The target is an antibiotic biosynthesis monooxygenase from Ktedonobacteria, possibly a single domain of it: MATHVLIFGRLHRLEDKAAFEAAFEQVSCTVVNNVEGILRDELIQDSSDPYAYIMLSEWQDKDAWATWQQAPIHEAQVGGMQKYWKGQGVKIFTTAFCVEPGTNKEQYRTI

The binder is a nanobody, and it starts as: DVQLVESGGGLVQPGGSLRLSCAASESIIKNYIMAWYRQGPGEQRELVAVILTDGNAGYADSVKGRFTISRDNAKNMVYLLMSNLRPEDTAVYYCNRFNRGPWGQGTQVTVSS

This is the structural model for those sequences.
Amino acid sequence: MATHVLIFGRLHRLEDKAAFEAAFEQVSCTVVNNVEGILRDELIQDSSDPYAYIMLSEWQDKDAWATWQQAPIHEAQVGGMQKYWKGQGVKIFTTAFCVEPGTNKEQYRTI
Amino acid sequence: DVQLVESGGGLVQPGGSLRLSCAASESIIKNYIMAWYRQGPGEQRELVAVILTDGNAGYADSVKGRFTISRDNAKNMVYLLMSNLRPEDTAVYYCNRFNRGPWGQGTQVTVSS
Repeated sequence: MATHVLIFGRLHRLEDKAAFEAAFEQVSCTVVNNVEGILRDELIQDSSDPYAYIMLSEWQDKDAWATWQQAPIHEAQVGGMQKYWKGQGVKIFTTAFCVEPGTNKEQYRTI
Repeated sequence: DVQLVESGGGLVQPGGSLRLSCAASESIIKNYIMAWYRQGPGEQRELVAVILTDGNAGYADSVKGRFTISRDNAKNMVYLLMSNLRPEDTAVYYCNRFNRGPWGQGTQVTVSS
């Protein structure tokens, strides 16, 4: 089952938004094309709080994410991000159930 | 295509220092995440250090605090400053774009006790 990692944090200053997002993009685009076990990587911003961001990543399993955490390029990303934002916590989840359009459609049909 | 030439290796005693250089054939190196790798006798090539385009760097645990990767984008150069060298640092060192081939000849570093 996929592992989902949410890393919470806040920008130090709003004027750093573009530089912060560019720093994430550079590493994330490299990671998603070259690191084994990553399925998706997103940087999302709170709709009501422009300082608040979550780095949301999805991994094949927890071991893939743990390997990434020890990688030198992860260290470089963290170092590059610290000047723009402050991390506030990490939450790790495993997919319990996934529903997509079409999942059990016949069982739950309505007329 | 980009040609990468490593230099600066040699024989050094434990505790010694060396600075490796990586020269690129084209001026576009500034746009890439760059890395140093090494391969010891009978071992697989391993990542040693990586540097983002903005200069932020990351290191393998075995070299943290002893090695420093840097870049000079104006000169199309990447460097690896190695301090407090140990026998286990003996390897052929390669410079490349992160997770990319092809590989150059490398530069031999030998740390003999």

Numbering runs sequentially along each chain, with no antibody scheme. The site is mostly helical: target Q26, V27, T30 and V31 form one stretch, with N34 in a neighbouring loop, and P72, I73, E75, A76, Q77, G79, G80 and K83 form another. Every structure and binding effect here is a model's prediction, not an experimental finding. All changes are in the binder, and each trial builds on the running best.

We begin with N56S in CDR2, where the asparagine lies against target G79 and G80. Under N56S, the predicted affinity moves upward. The serine only grazes A76, G79 and G80. Glycines leave the helix backbone exposed, and a shorter polar side chain may fit more easily against it. We carry S56 forward.

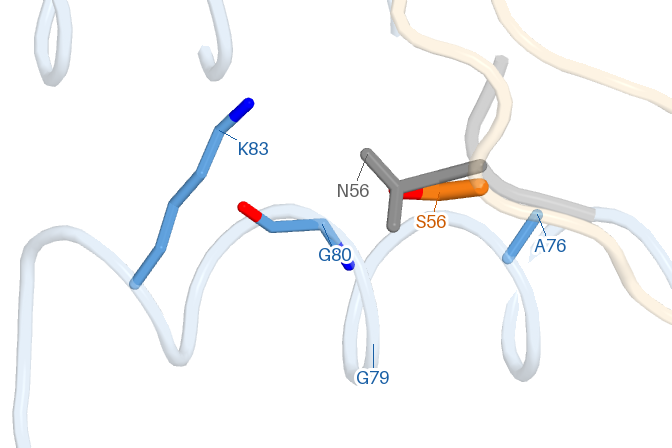
N56S beside target A76, G79, G80 and K83, with the old side chain gray, the new one orange and the target's residues blue. In every panel, a dashed line is a polar contact in that particular model; the text follows the consensus of the predictions, so the two can differ.

Trial 2 combines T53I and S56I in CDR2 with G101E in CDR3. T53 hydrogen-bonds to and rests on target Q26, S56 skims the glycines, and G101 has no steady partner. The likely effect is that binding gets weaker. I53 holds Q26 through its backbone and by packing, I56 presses on A76, G79 and G80, and E101 stays unengaged. Binder N99 loses target N34, which binder F98 now touches. Lost polar contacts may matter, but we cannot single out one change.

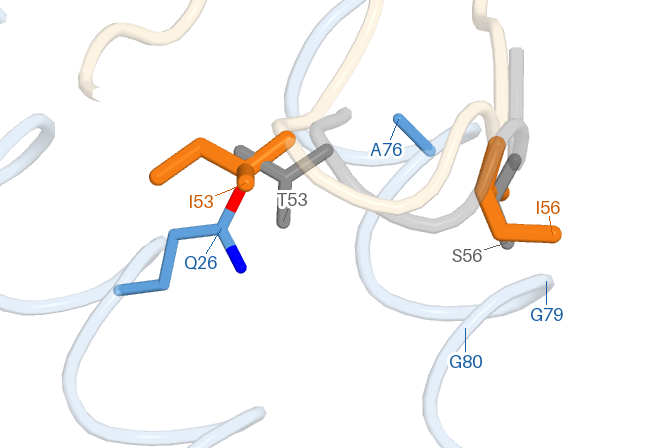
S56I and T53I with target Q26, A76, G79 and G80.

Trial 3 is S56V alone, replacing that lightly touching serine. This variant is predicted to bind less strongly than the running best. Valine sits more closely against target A76, G79 and G80, so more contact need not be better. Exposed backbone probably suits a small hydroxyl more than a branched hydrocarbon.

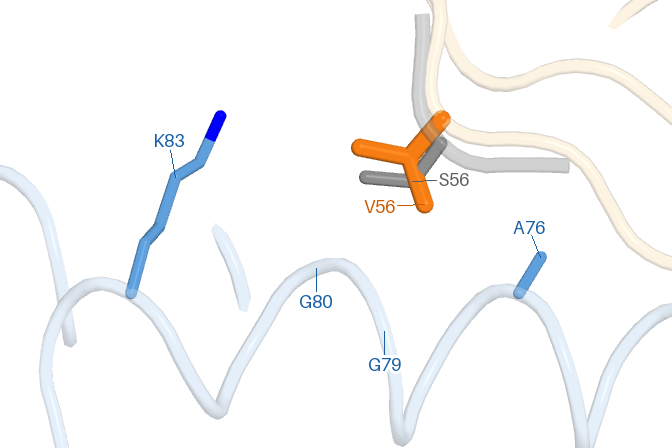
S56V with target A76, G79, G80 and K83.

Trial 4 brings D54E in CDR2, and F98Y and R100P in CDR3. D54 forms a salt bridge with target K83, F98 lies on T30 and I73, and R100 has no lasting contact. As far as modelled binding goes, the combination is beneficial. E54 gives up the bridge and merely brushes Q26, G80 and K83, Y98 keeps the same partners, and P100 stays off the target. Proline might stiffen the loop, but the contacts do not explain the gain. All three changes go forward.

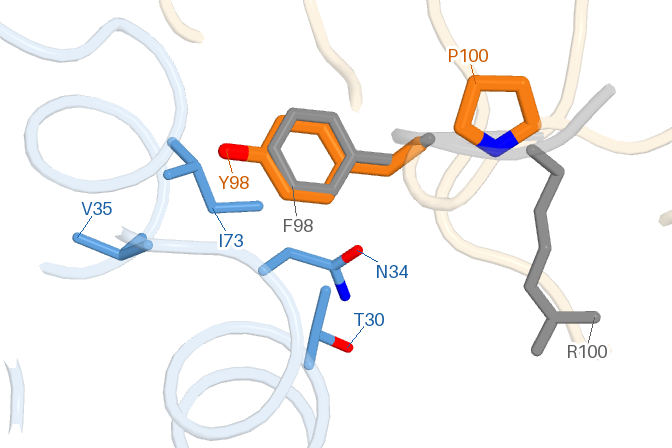
F98Y and R100P with target T30, N34, V35 and I73.

Trial 5 makes L52F, T53N and N99K. L52 nestles against target V27 and A76, while T53 hydrogen-bonds to Q26 and N99 to N34. Under these changes, the predicted affinity moves sharply downward. No reliable bound arrangement emerges. A phenyl ring might crowd the space between the helices, though either polar substitution could also be responsible.

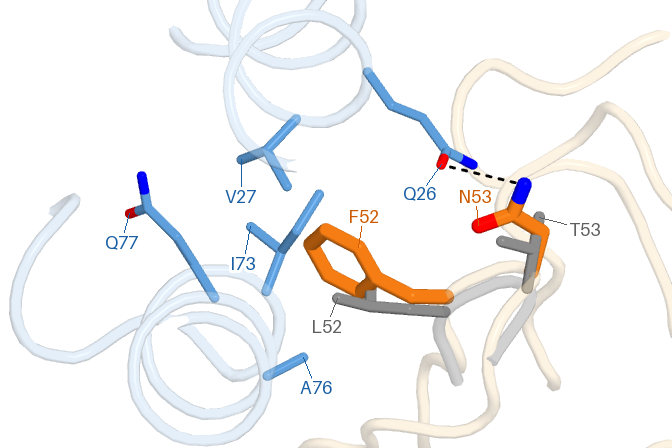
L52F and T53N with target Q26, V27, I73, A76 and Q77.

Trial 6 is T53V. The threonine engages target Q26 with both its backbone and its side chain. The likely effect is that binding gets neither appreciably stronger nor weaker. Valine, similar in shape, keeps the backbone hydrogen bond and the packing, which suggests the hydroxyl adds little. T53 stays.

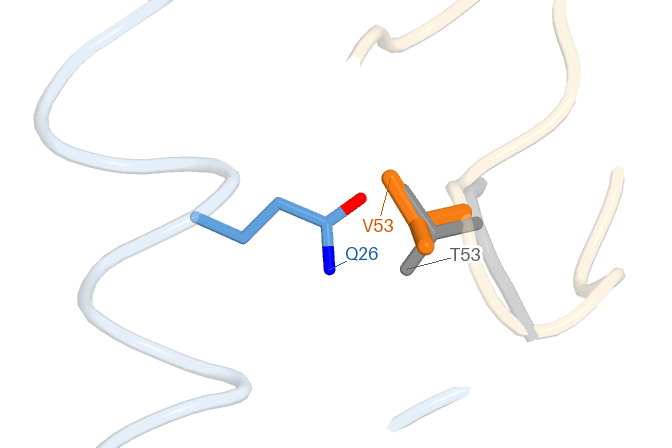
T53V with target Q26.

Trial 7 is G58P in CDR2, where the glycine just brushes target P72, E75 and A76. The variant is predicted to bind far less strongly than the running best. It cannot be placed on the target with confidence. Proline adds bulk and restricts the backbone, perhaps disturbing the hydrogen bond from neighbouring binder Y59 to target E75.

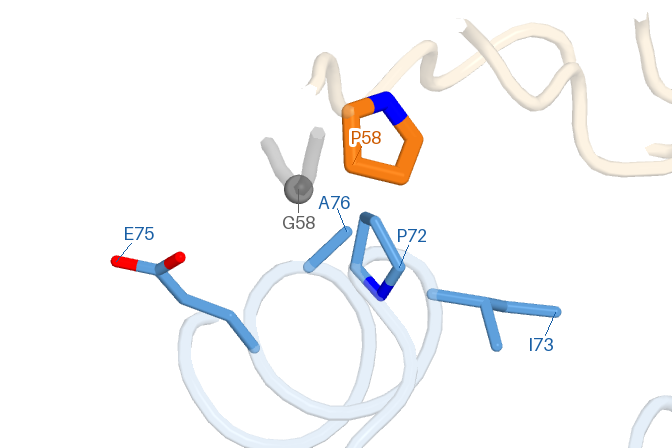
G58P with target P72, I73, E75 and A76.

Trial 8 is V50T in CDR2, where the valine sits against target P72 and I73. For predicted binding, V50T is strongly detrimental. The model finds no convincing complex. Threonine keeps roughly the shape, so the likely cost is burying a hydroxyl against a nonpolar surface.

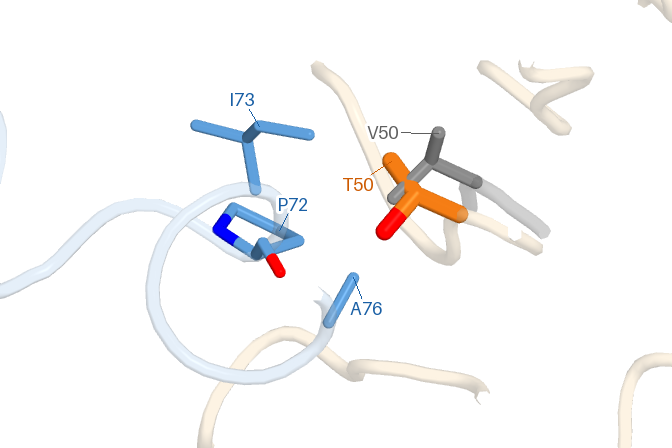
V50T with target P72, I73 and A76.

Trial 9 is I29V in CDR1, at a residue with no steady hold on the target. Under I29V, the computed affinity moves upward. Valine makes no regular contact either, so any benefit is presumably indirect, perhaps through how the loop settles. V29 joins the running best.

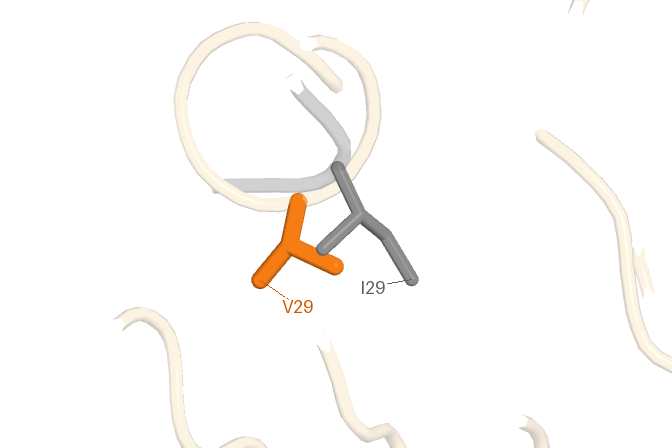
I29V, with no target residue near enough to draw.

Trial 10 makes E54K, S56R and Y59F in CDR2. E54 grazes target Q26, G80 and K83, S56 now hydrogen-bonds to the backbone of G80, and the backbone of Y59 bonds to E75. The likely effect is that binding gets much weaker. No trustworthy placement results. Added positive charge near K83 and a long arginine against the helix are both plausible causes.

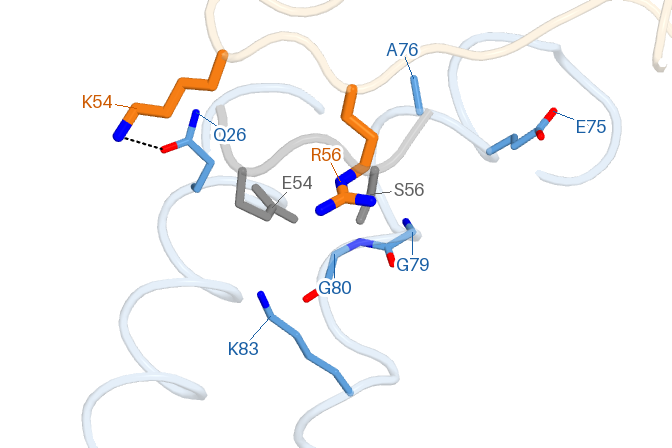
S56R and E54K with target Q26, E75, A76, G79, G80 and K83.

Trial 11 combines E54A, Y59K and N99S. E54 lies lightly by target K83, Y59 holds E75, and N99 hydrogen-bonds to N34 and the backbone of T30. We expect this variant to bind less strongly than the running best. A54 hardly reaches K83, K59 preserves the backbone bond, and binder S56 gains a hydrogen bond to the backbone of target A76. S99 loses steady contact, perhaps because it is too short, although its share of the decline is not isolated.

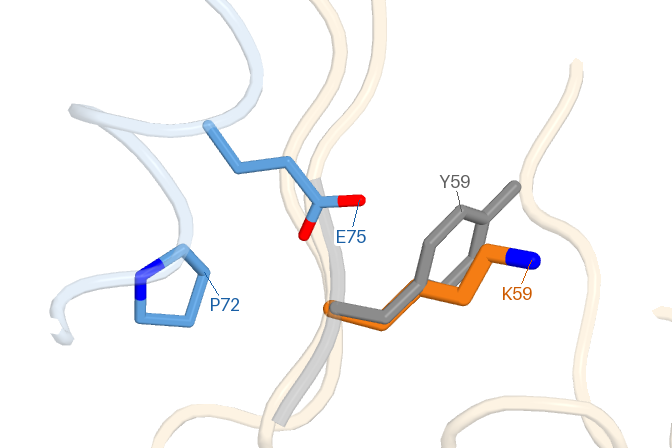
Y59K with target P72 and E75.

Trial 12 is Y32N in CDR1, where the tyrosine has no consistent target partner. As far as predicted binding goes, Y32N is essentially neutral. Asparagine has no partner either, so the ring seems to contribute little. We keep Y32.

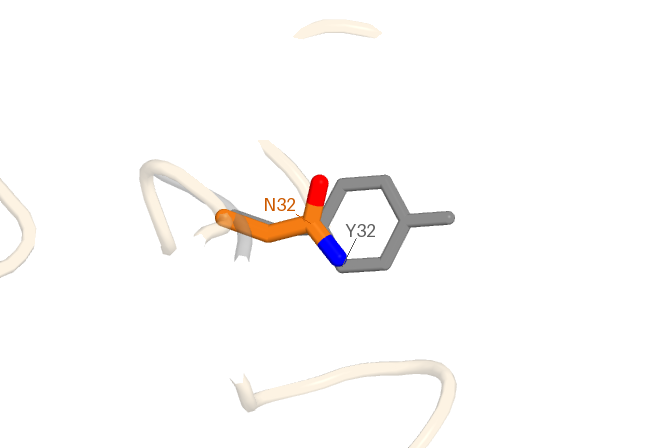
Y32N, with no target residue near enough to draw.

Trial 13 is V50I, returning to the valine on target P72 and I73. Under V50I, the modelled affinity moves steeply downward. Isoleucine touches the same residues, but binder I33 loses target I73, and binder N99 loses its bond to the T30 backbone. The extra carbon may wedge the surfaces apart. Taken with V50T, this suggests that both size and nonpolar character matter here.

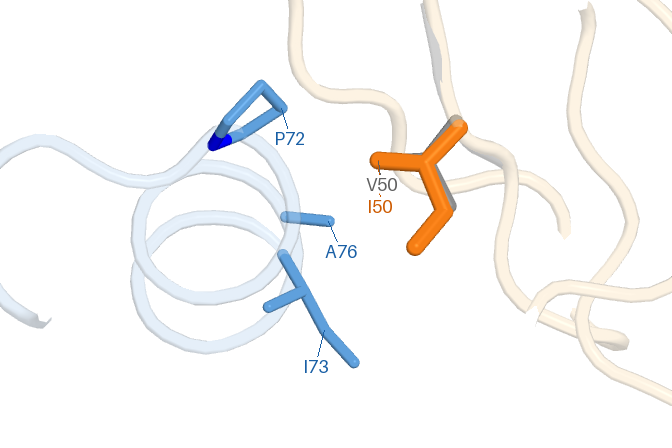
V50I with target P72, I73 and A76.

Trial 14 makes V50A, T53L and S56W, replacing the residues that meet target P72 and I73, Q26, and G80, respectively. The likely effect is that binding gets far weaker. The bound arrangement becomes too uncertain to read. Alanine could leave a gap and tryptophan could crowd the helix, but we cannot separate these effects from that of leucine.

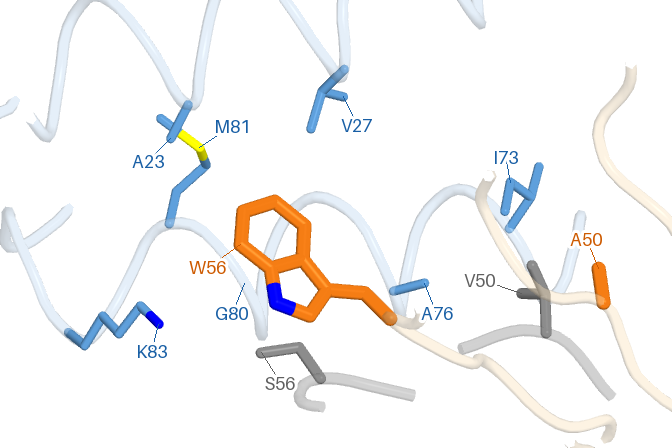
S56W and V50A with target A23, V27, I73, A76, G80, M81 and K83.

Trial 15 brings E54I, S56G and Y98L. E54 skims target Q26, G80 and K83, S56 bonds to G80, and Y98 covers T30 and I73. The variant is predicted to bind less strongly than the running best. I54 gains packing against A23 and G80 and a backbone hydrogen bond with K83, and L98 keeps the tyrosine's partners. But G56 loses the G80 bond, binder T53 its backbone bond to Q26, and binder N99 its bonds to T30 and N34. The new contacts apparently do not repay those losses.

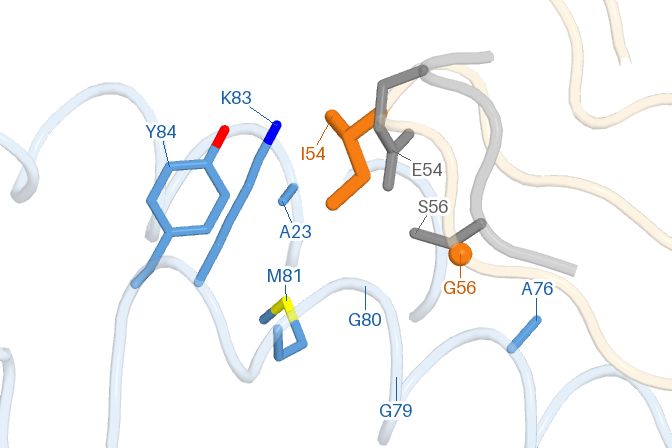
E54I and S56G with target A23, A76, G79, G80, K83 and Y84.

Trial 16 combines I33L in CDR1 with L52G and S56Y. I33 spans target Q26, V27, T30 and I73, L52 meets V27 and A76, and S56 bonds to G80. For computed binding, the set is heavily detrimental. L33 retains only T30 and I73, G52 scarcely reaches A76, and Y56 lies on G79 and G80. Binder V50 picks up A76, and Y98 and N99 lean on N34, but T53 and Y59 lose their backbone bonds and T53 its packing. Hollowing out the nonpolar centre probably shifts the whole interface.

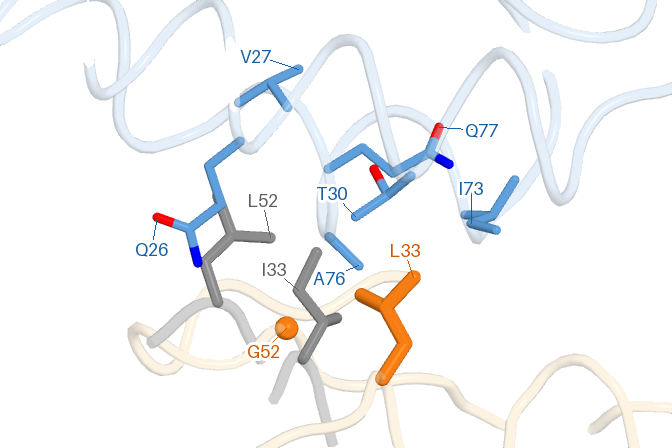
I33L and L52G with target Q26, V27, T30, I73, A76 and Q77.

Trial 17 is T53P, at the threonine that hydrogen-bonds to target Q26. Under T53P, the predicted affinity moves downward. Proline still rests on Q26, but the hydrogen bonds are gone. Valine was tolerated here, so the likely problem is proline's missing backbone NH or its constrained geometry.

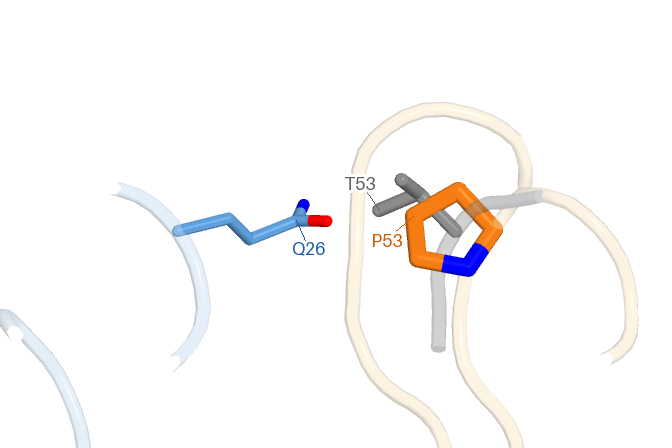
T53P with target Q26.

The overall best is the design from trial 9, carrying I29V, D54E, N56S, F98Y and R100P. It is predicted to bind far better than the start, with moderate confidence in its interface. Its sequence is: DVQLVESGGGLVQPGGSLRLSCAASESIVKNYIMAWYRQGPGEQRELVAVILTEGSAGYADSVKGRFTISRDNAKNMVYLLMSNLRPEDTAVYYCNRYNPGPWGQGTQVTVSS

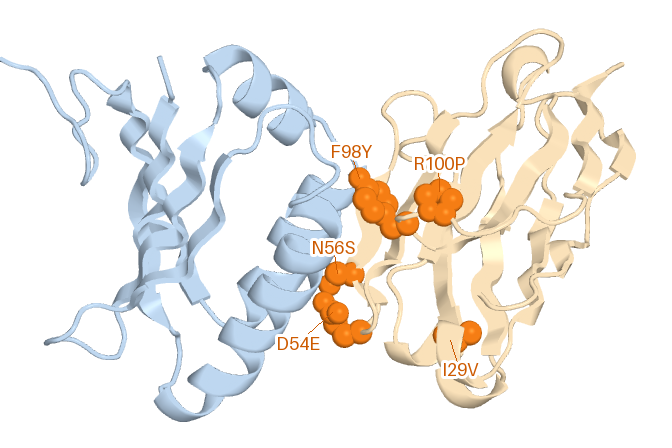
The whole final complex, with the target pale blue, the binder pale orange and side chains that differ from the start as orange spheres.

So what does this target want from a binder? The predictions favor a close-fitting nonpolar centre, with binder I33, L47, V50, L52 and Y98 covering target V27, T30, P72, I73 and A76. Position 50 has the clearest preference, valine over both threonine and isoleucine. The evidence for I33, L52 and an aromatic ring at 98 is less direct, because they change only alongside other residues.

Around that centre, the predictions favor a small polar serine at 56 facing the backbone of target G80, and threonine or valine at 53 with its backbone free to bond to Q26. The best design also has N99 reaching target T30 and N34, and both the Y59 backbone and a salt bridge from framework K64 holding target E75. Away from the contacts, valine is favored over isoleucine at 29. The modelled results argue against proline at 53 or 58, against greasy or bulky side chains at 56 and, more tentatively, against added positive charge near target K83.